A lysine on a loop of L-dopachrome isomerase, from the Terrabacteria group, is the landmark of this site: both chains of the starting antibody Fv reach it. Nearby lie the N-terminal methionine of the target sequence, a second lysine and a hydrophobic patch of leucine and phenylalanines.

Target, possibly one domain of the protein: MPVIHTHVSVKTTKEQREALKSIYGQAITAVPGKSESWLMCPFEDEMPIYFAGDDAPAAYIEVNVFGNKVDRSAWEKLTAEIMQGLHDVLGINEDRTYIRYTATLDWGWNGSNF

Starting design: VH: QVQLQESGAEVMKPGASVKISCKATGYTFTNFYIEWVKQRPGHGLEWIGEIYPGNGKTYYNEKFKGKATFTADTSSNTAYMQLSSLTSEDSAVYYCAREEDQVLYWGQGTTLTVSS VL: DIELTQSPATLSVTPGDSVSLSCRASQSVRKLLHWYQQKSHESPRLLIKYAKFLESGIPSRFSGSGSGTDFTLSINSVETEDFGMYFCQQNYSDPLTFGGGTKLEIK

In silico complex, binder last:
């Protein structure tokens, strides 16, 4: 049960969001037991982002997964794939992208908590 | 349909080695841990360890280090557990299980009998 | 290692009775506690996951409750097919550990 939440300071088109959705669907398989079948991909675009006092194009990505046993090598692979996708699709440089990773057992769905 | 099909029952002599297979169908084999579990009457269920077929990484319960060795063949979607230096203590039913979101889904088990 | 203690070891009941099986953990496993049924000469079958979520295809007479260290599996109106062994299992911390089981048998 994963979420890849995208925050970018540029405008996105539906076509760009579809391309990123496909990249994320493939990338999430780096986390054992995760697939696109339970993946949620929220997009927030045209967000003012200052990085080092500079408002040039930037991205802030939150990756959240259900669990407490995620191997950190999965995060390294996700970082590489997500940052490559943001660069290729949106032109956002890797040196202006943060990704924050969280694994938690505190997860609700379908009227209940896990 | 997700299935784990284990190899058939084995009868072995003390000191031998045996390799139990676990063939996966109905899902992407490389994306899920395979767990191995031992069941003996009077000793309950014991976790032996796991393998991630996507990268071949293994993790062993300390009790079974040196006894069990896990491998995976991604071309045949089959996980293996080798048990070495068999003793009567190794006579048990051995299960493989797929782990999804920290829940186990079991194969049918393989009975191993070690006798002189 | 997290020890799981199941009680009672054996329950002798008549079909139609309602029963509760206990599983106690030596330390908190949150809700990462699962219940399996094992009939003679069969592999374990998942009944309840995450303490209370009924697995697809499992009859609604089965229910689970608890969090932390104390967990209960309940069977409302036992049917003849329900006789067998019941195990709890935690997946919160390695090594994965199992309860010693409760045998549900006909009286």
């Amino acid at each position: 049960m994963p979420v890849i939440h995208t925050h970018v300071s540029v405008k996105t088109t539906k076509e760009q969001r579809e391309a990123l959705k496909s990249i994320y669907g493939q990338a999430i398989t780096a986390v054992p037991g995760k697939s696109e079948s339970w993946l949620m991909c929220p997009f927030e675009d045209e967000m003012p982002i200052y990085f080092a006092g500079d408002d040039a194009p930037a991205a802030y990505i939150e990756v959240n997964v259900f669990g407490n046993k995620v191997d950190r090598s999965a995060w390294e692979k996700l970082t590489a794939e997500i940052m490559q996708g943001l660069h290729d699709v949106l032109g956002i440089n890797e040196d202006r992208t943060y990704i924050r990773y969280t694994a938690t057992l505190d997860w609700g769905w379908n009227g209940s908590n896990f | 349909q997700v299935q784990l099909q284990e190899s058939g029952a084995e009868v072995m002599k003390p000191g031998a080695s045996v390799k139990i297979s676990c063939k996966a169908t109905g899902y992407t084999f490389t994306n899920f841990y395979i767990e191995w579990v031992k069941q003996r009457p009077g000793h309950g269920l014991e976790w032996i360890g796991e393998i991630y077929p996507g990268n071949g990484k293994t993790y062993y319960n300390e009790k079974f280090k040196g006894k069990a060795t896990f491998t995976a063949d991604t071309s045949s979607n089959t996980a293996y557990m080798q048990l070495s230096s068999l003793t009567s203590e190794d006579s048990a039913v051995y299960y493989c299980a797929r782990e999804e979101d920290q829940v186990l889904y079991w194969g049918q088990g393989t009975t191993l009998t070690v006798s002189s | 290692d997290i020890e799981l203690t199941q009680s009672p070891a054996t329950l002798s009941v008549t079909p139609g009775d309602s029963v509760s099986l206990s599983c106690r953990a030596s330390q908190s496993v949150r809700k990462l506690l699962h219940w399996y049924q094992q009939k003679s000469h069969e592999s374990p079958r998942l009944l309840i996951k995450y303490a209370k979520f009924l697995e697809s295809g499992i009859p609604s007479r089965f229910s689970g409750s608890g969090s932390g260290t104390d967990f209960t599996l309940s069977i409302n109106s036992v049917e003849t097919e329900d006789f067998g062994m019941y195990f709890c299992q935690q997946n919160y911390s390695d090594p994965l550990t199992f309860g010693g089981g409760t045998k549900l048998e006909i009286k």

HC and LC mark the antibody's heavy and light chains, and numbering is sequential along each chain. All structures here are models, and every verdict on binding is a prediction drawn from them rather than a measurement. Each design is built on, and compared with, the best so far, called the incumbent.

LC Leu96→Trp, in CDR-L3, has a strongly negative predicted effect. The leucine only grazes target Lys69, and with tryptophan the antibody can no longer be placed reliably. The large indole may not fit here, though there is no trustworthy structure to confirm that.

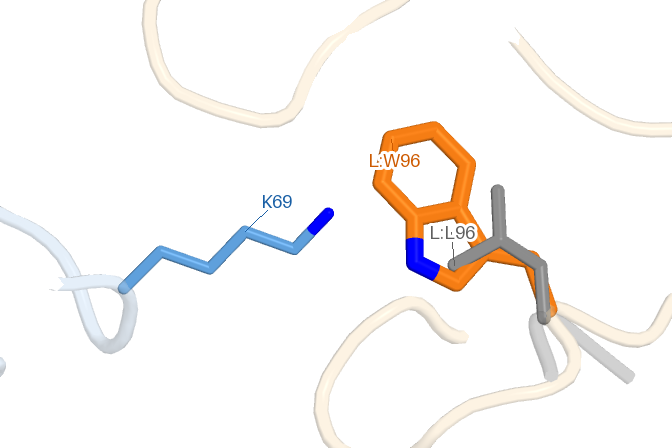
LC Leu96→Trp, with the old side chain in gray, the new one in orange and target Lys69 in blue. These views use one predicted model apiece and draw its polar contacts as dashes; the text counts only contacts that most of the models share.

With LC Lys52→Thr, in CDR-L2, the modelled interface improves. The lysine brushes target Ser112 and Asn113, whereas threonine makes no consistent contact. No new interaction at this position explains the gain, but removing a long, charged side chain with little to do may help. This design becomes the incumbent.

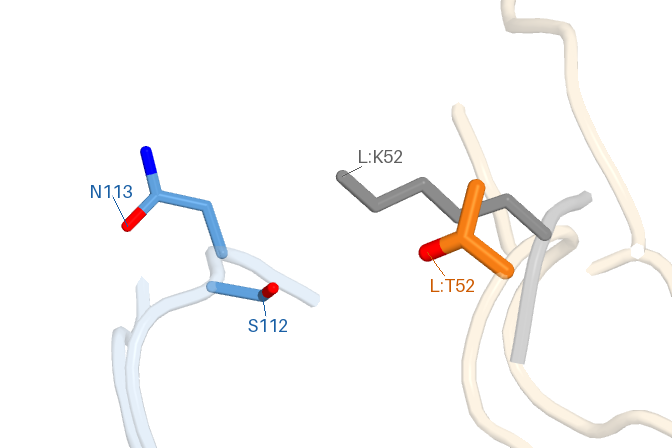
LC Lys52→Thr beside target Ser112 and Asn113.

LC Tyr50→Arg, in the same loop, makes predicted affinity decrease sharply. The tyrosine rests against target Phe66 and Phe114, and the arginine design yields no dependable binding arrangement. These nonpolar rings probably suit an aromatic partner much better than a charged one.

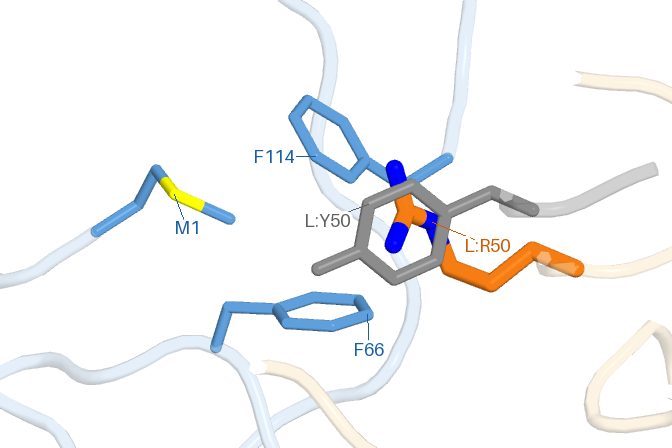
LC Tyr50→Arg with target Met1, Phe66 and Phe114.

LC Arg30→Val, in CDR-L1, leaves predicted affinity about the same. Arginine lies against target Leu105 and forms a salt bridge with target Asp106, while valine merely skims Leu105. The salt bridge therefore appears dispensable, but with nothing gained, the incumbent keeps arginine.

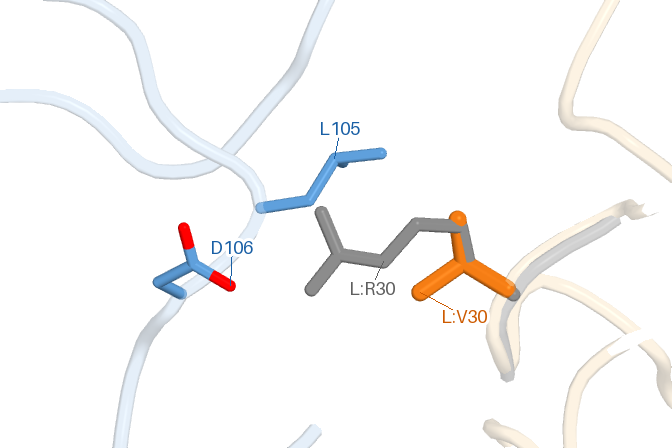
LC Arg30→Val near target Leu105 and Asp106.

With LC Arg30→Ser, the modelled interface deteriorates. Like valine, serine loses the salt bridge and hardly reaches target Leu105, so the contacts do not distinguish them. Perhaps valine and the arginine stem both offer nonpolar surface near the leucine that small, polar serine lacks.

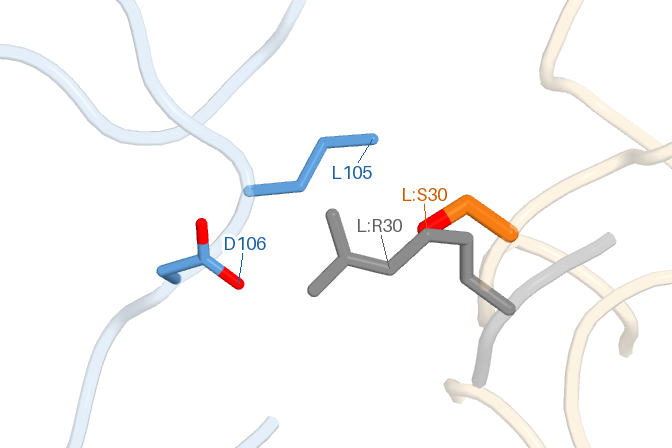
LC Arg30→Ser near target Leu105 and Asp106.

The predicted effect of LC Leu32→Phe, also in CDR-L1, is severely negative. Leucine nestles against target Leu105, but phenylalanine leaves the antibody's placement uncertain. Both are hydrophobic, which suggests that the trouble is the size or shape of the rigid ring.

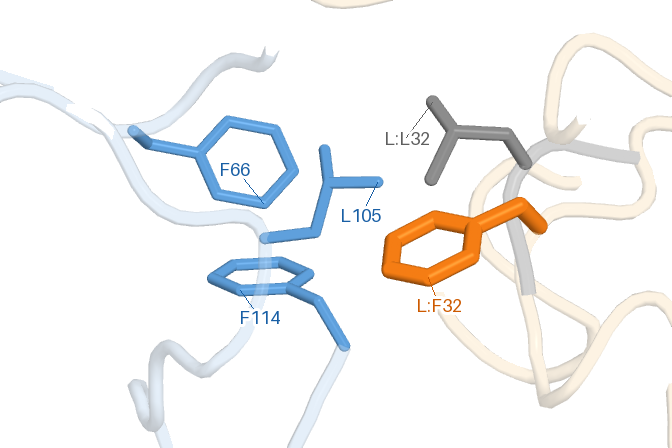
LC Leu32→Phe with target Phe66, Leu105 and Phe114.

HC Glu100→Asp, in CDR-H3, has an essentially neutral predicted effect. Either acid makes only glancing contact with target Gly33, so shortening the side chain seems to cost little. Glutamate stays.

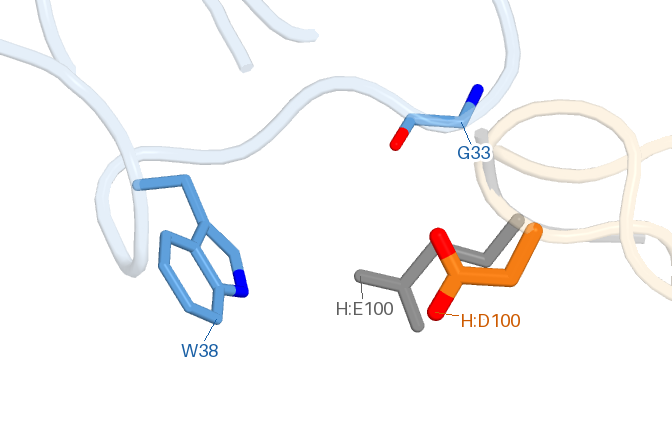
HC Glu100→Asp beside target Gly33 and Trp38.

After LC Asn91→Asp, in CDR-L3, the modelled interface is about as good as before. The backbone hydrogen bond to target Lys69 persists, and the side-chain hydrogen bond becomes a salt bridge. The cost of stripping water from a carboxylate may cancel the added attraction, especially as LC Asp94 already pairs with this lysine. Asparagine is retained.

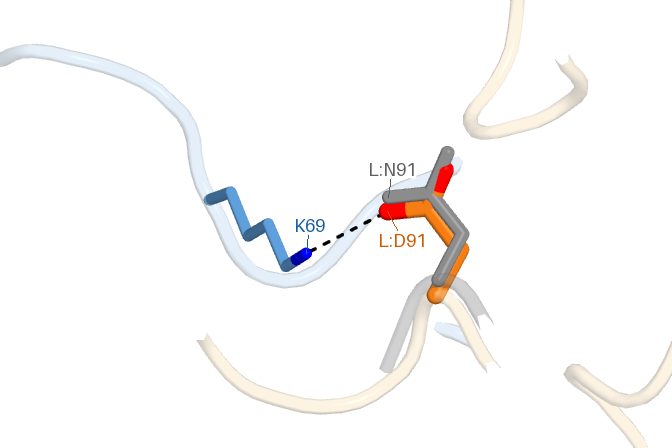
LC Asn91→Asp next to target Lys69.

Predicted affinity decreases with LC Leu32→Pro. Proline still sits against target Leu105, but contacts shift elsewhere: LC Tyr92 gains packing with target Asn68, and HC Asp101 loses its packing with target Met1. Proline's constrained backbone may alter CDR-L1 and thereby how the whole antibody sits.

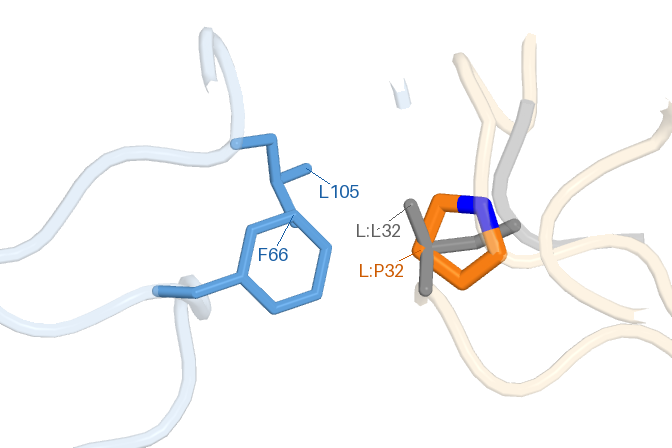
LC Leu32→Pro with target Phe66 and Leu105.

For HC Asp101→His, in CDR-H3, the predicted effect is negative. Aspartate touches target Met1, hydrogen-bonds to its backbone and forms a salt bridge with target Lys34. Histidine keeps the Met1 interactions and leans on target Lys34 and Trp38, but gives up the salt bridge. The extra packing apparently cannot replace the charge pair.

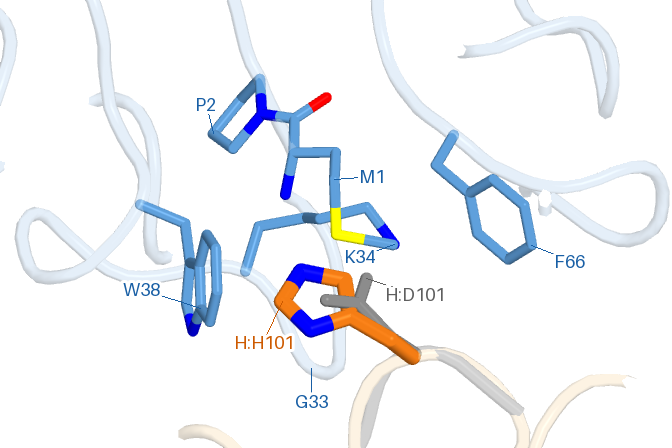
HC Asp101→His among target Met1, Lys34 and Trp38.

HC Asp101→Glu increases predicted affinity. Glutamate preserves the interactions with target Met1 and the salt bridge to target Lys34, and now also packs against that lysine. Its extra methylene plausibly gives a closer fit without sacrificing the charge. The change joins LC Thr52 in the incumbent.

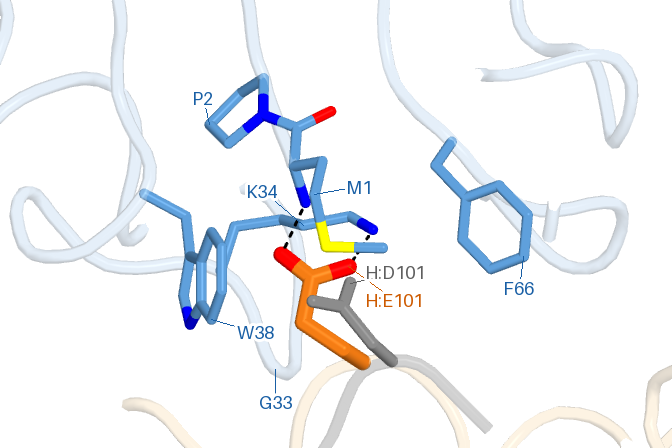
HC Asp101→Glu among target Met1, Lys34 and Trp38.

The modelled interface improves with HC Asn31→His, in CDR-H1. Both residues lie against target Thr29, in a helix, and make a backbone-to-backbone hydrogen bond with target Gly33. The unchanged contacts do not explain the gain, although the imidazole ring may cover the threonine more fully. Histidine is carried forward.

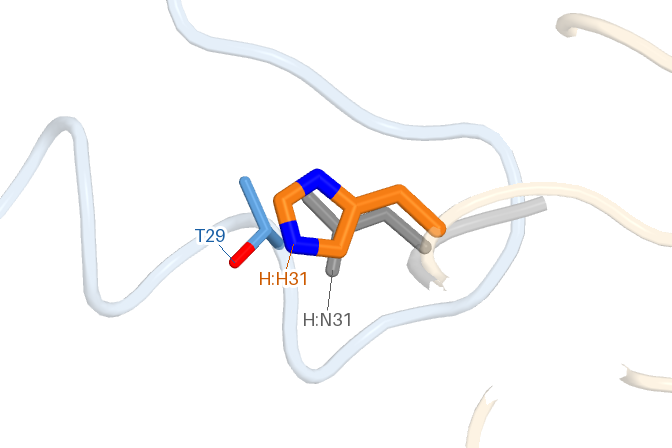
HC Asn31→His beside target Thr29.

HC Glu101→Asp restores the original residue, and predicted affinity decreases. Aspartate retains the salt bridge and the interactions with target Met1, but trades packing against target Lys34 for packing against target Phe66. The preference for the longer acid thus holds with HC His31 present.

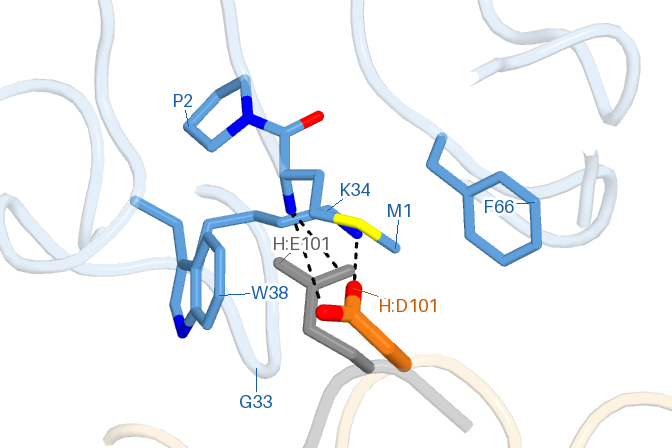
HC Glu101→Asp with target Met1, Lys34 and Phe66.

With HC Glu101→Gly, the modelled interface deteriorates greatly. The hydrogen bond, packing and salt bridge that tie this position to target Met1 and Lys34 all disappear. Losing the side chain is the likely cause, and glycine may also loosen the loop.

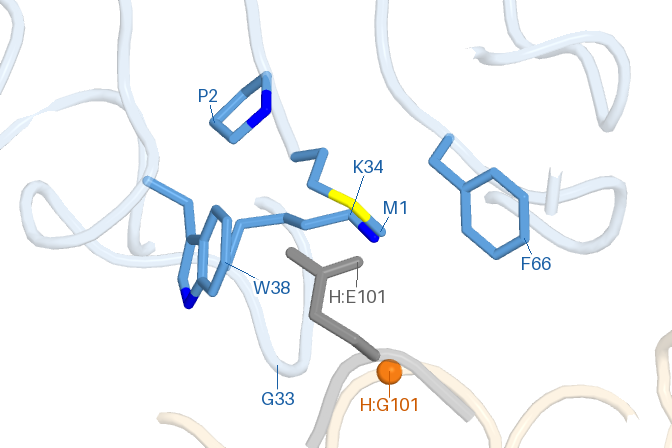
HC Glu101→Gly with target Met1, Lys34 and Phe66.

LC Ser93→Thr, in CDR-L3, makes little difference to predicted affinity. Both small hydroxyl residues just brush target Lys69, and the added methyl group finds no evident partner. The incumbent stands.

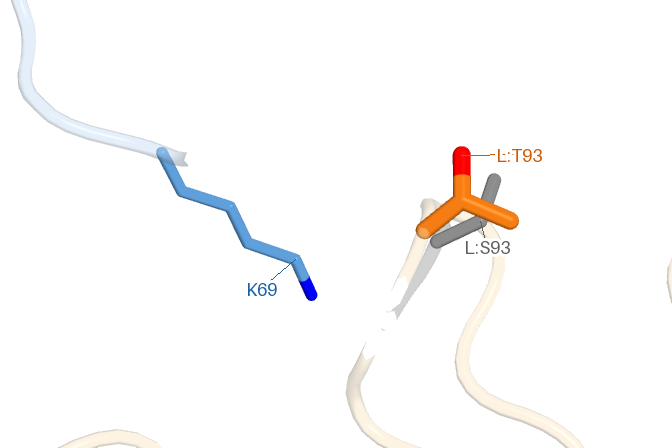
LC Ser93→Thr next to target Lys69.

The best design overall combines LC Lys52→Thr/HC Asp101→Glu/HC Asn31→His. Its predicted affinity is far above that of the start, and its interface is modelled with moderate confidence.

Final design: VH: QVQLQESGAEVMKPGASVKISCKATGYTFTHFYIEWVKQRPGHGLEWIGEIYPGNGKTYYNEKFKGKATFTADTSSNTAYMQLSSLTSEDSAVYYCAREEEQVLYWGQGTTLTVSS VL: DIELTQSPATLSVTPGDSVSLSCRASQSVRKLLHWYQQKSHESPRLLIKYATFLESGIPSRFSGSGSGTDFTLSINSVETEDFGMYFCQQNYSDPLTFGGGTKLEIK

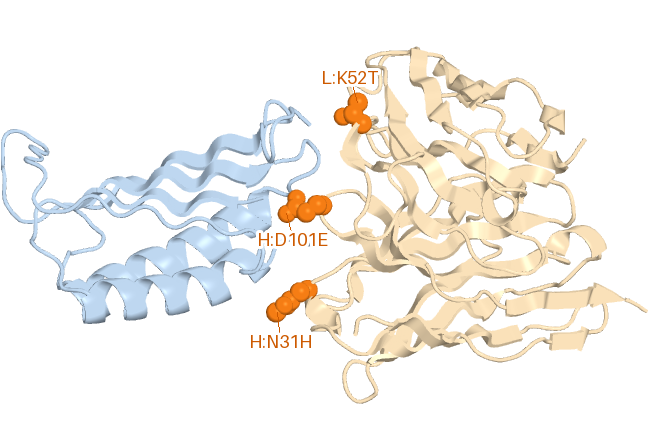
The whole final complex, with the target in pale blue, the antibody in pale orange and the side chains that differ from the start as orange spheres.

Against this target, the predictions favor an acid at HC 101, preferably glutamate, to engage target Met1 and Lys34. On the hydrophobic patch they favor aromatic LC Tyr50 against target Phe66 and Phe114, and aliphatic LC Leu32 against target Leu105. Histidine is preferred to asparagine at HC 31, and threonine to lysine at LC 52, while LC 30 accepts arginine or valine. Target Lys69 is held by HC Gln102, LC Asn91 and LC Asp94, and another acid at LC 91 brings no predicted benefit. HC Tyr33 and Tyr52 cover target Pro32, and HC Lys57 pairs with target Asp71, though no change tests their importance.

The models argue most strongly against bulky rings at LC 32 and LC 96, arginine at LC 50 and glycine at HC 101. They also disfavor proline at LC 32, serine at LC 30 and histidine at HC 101.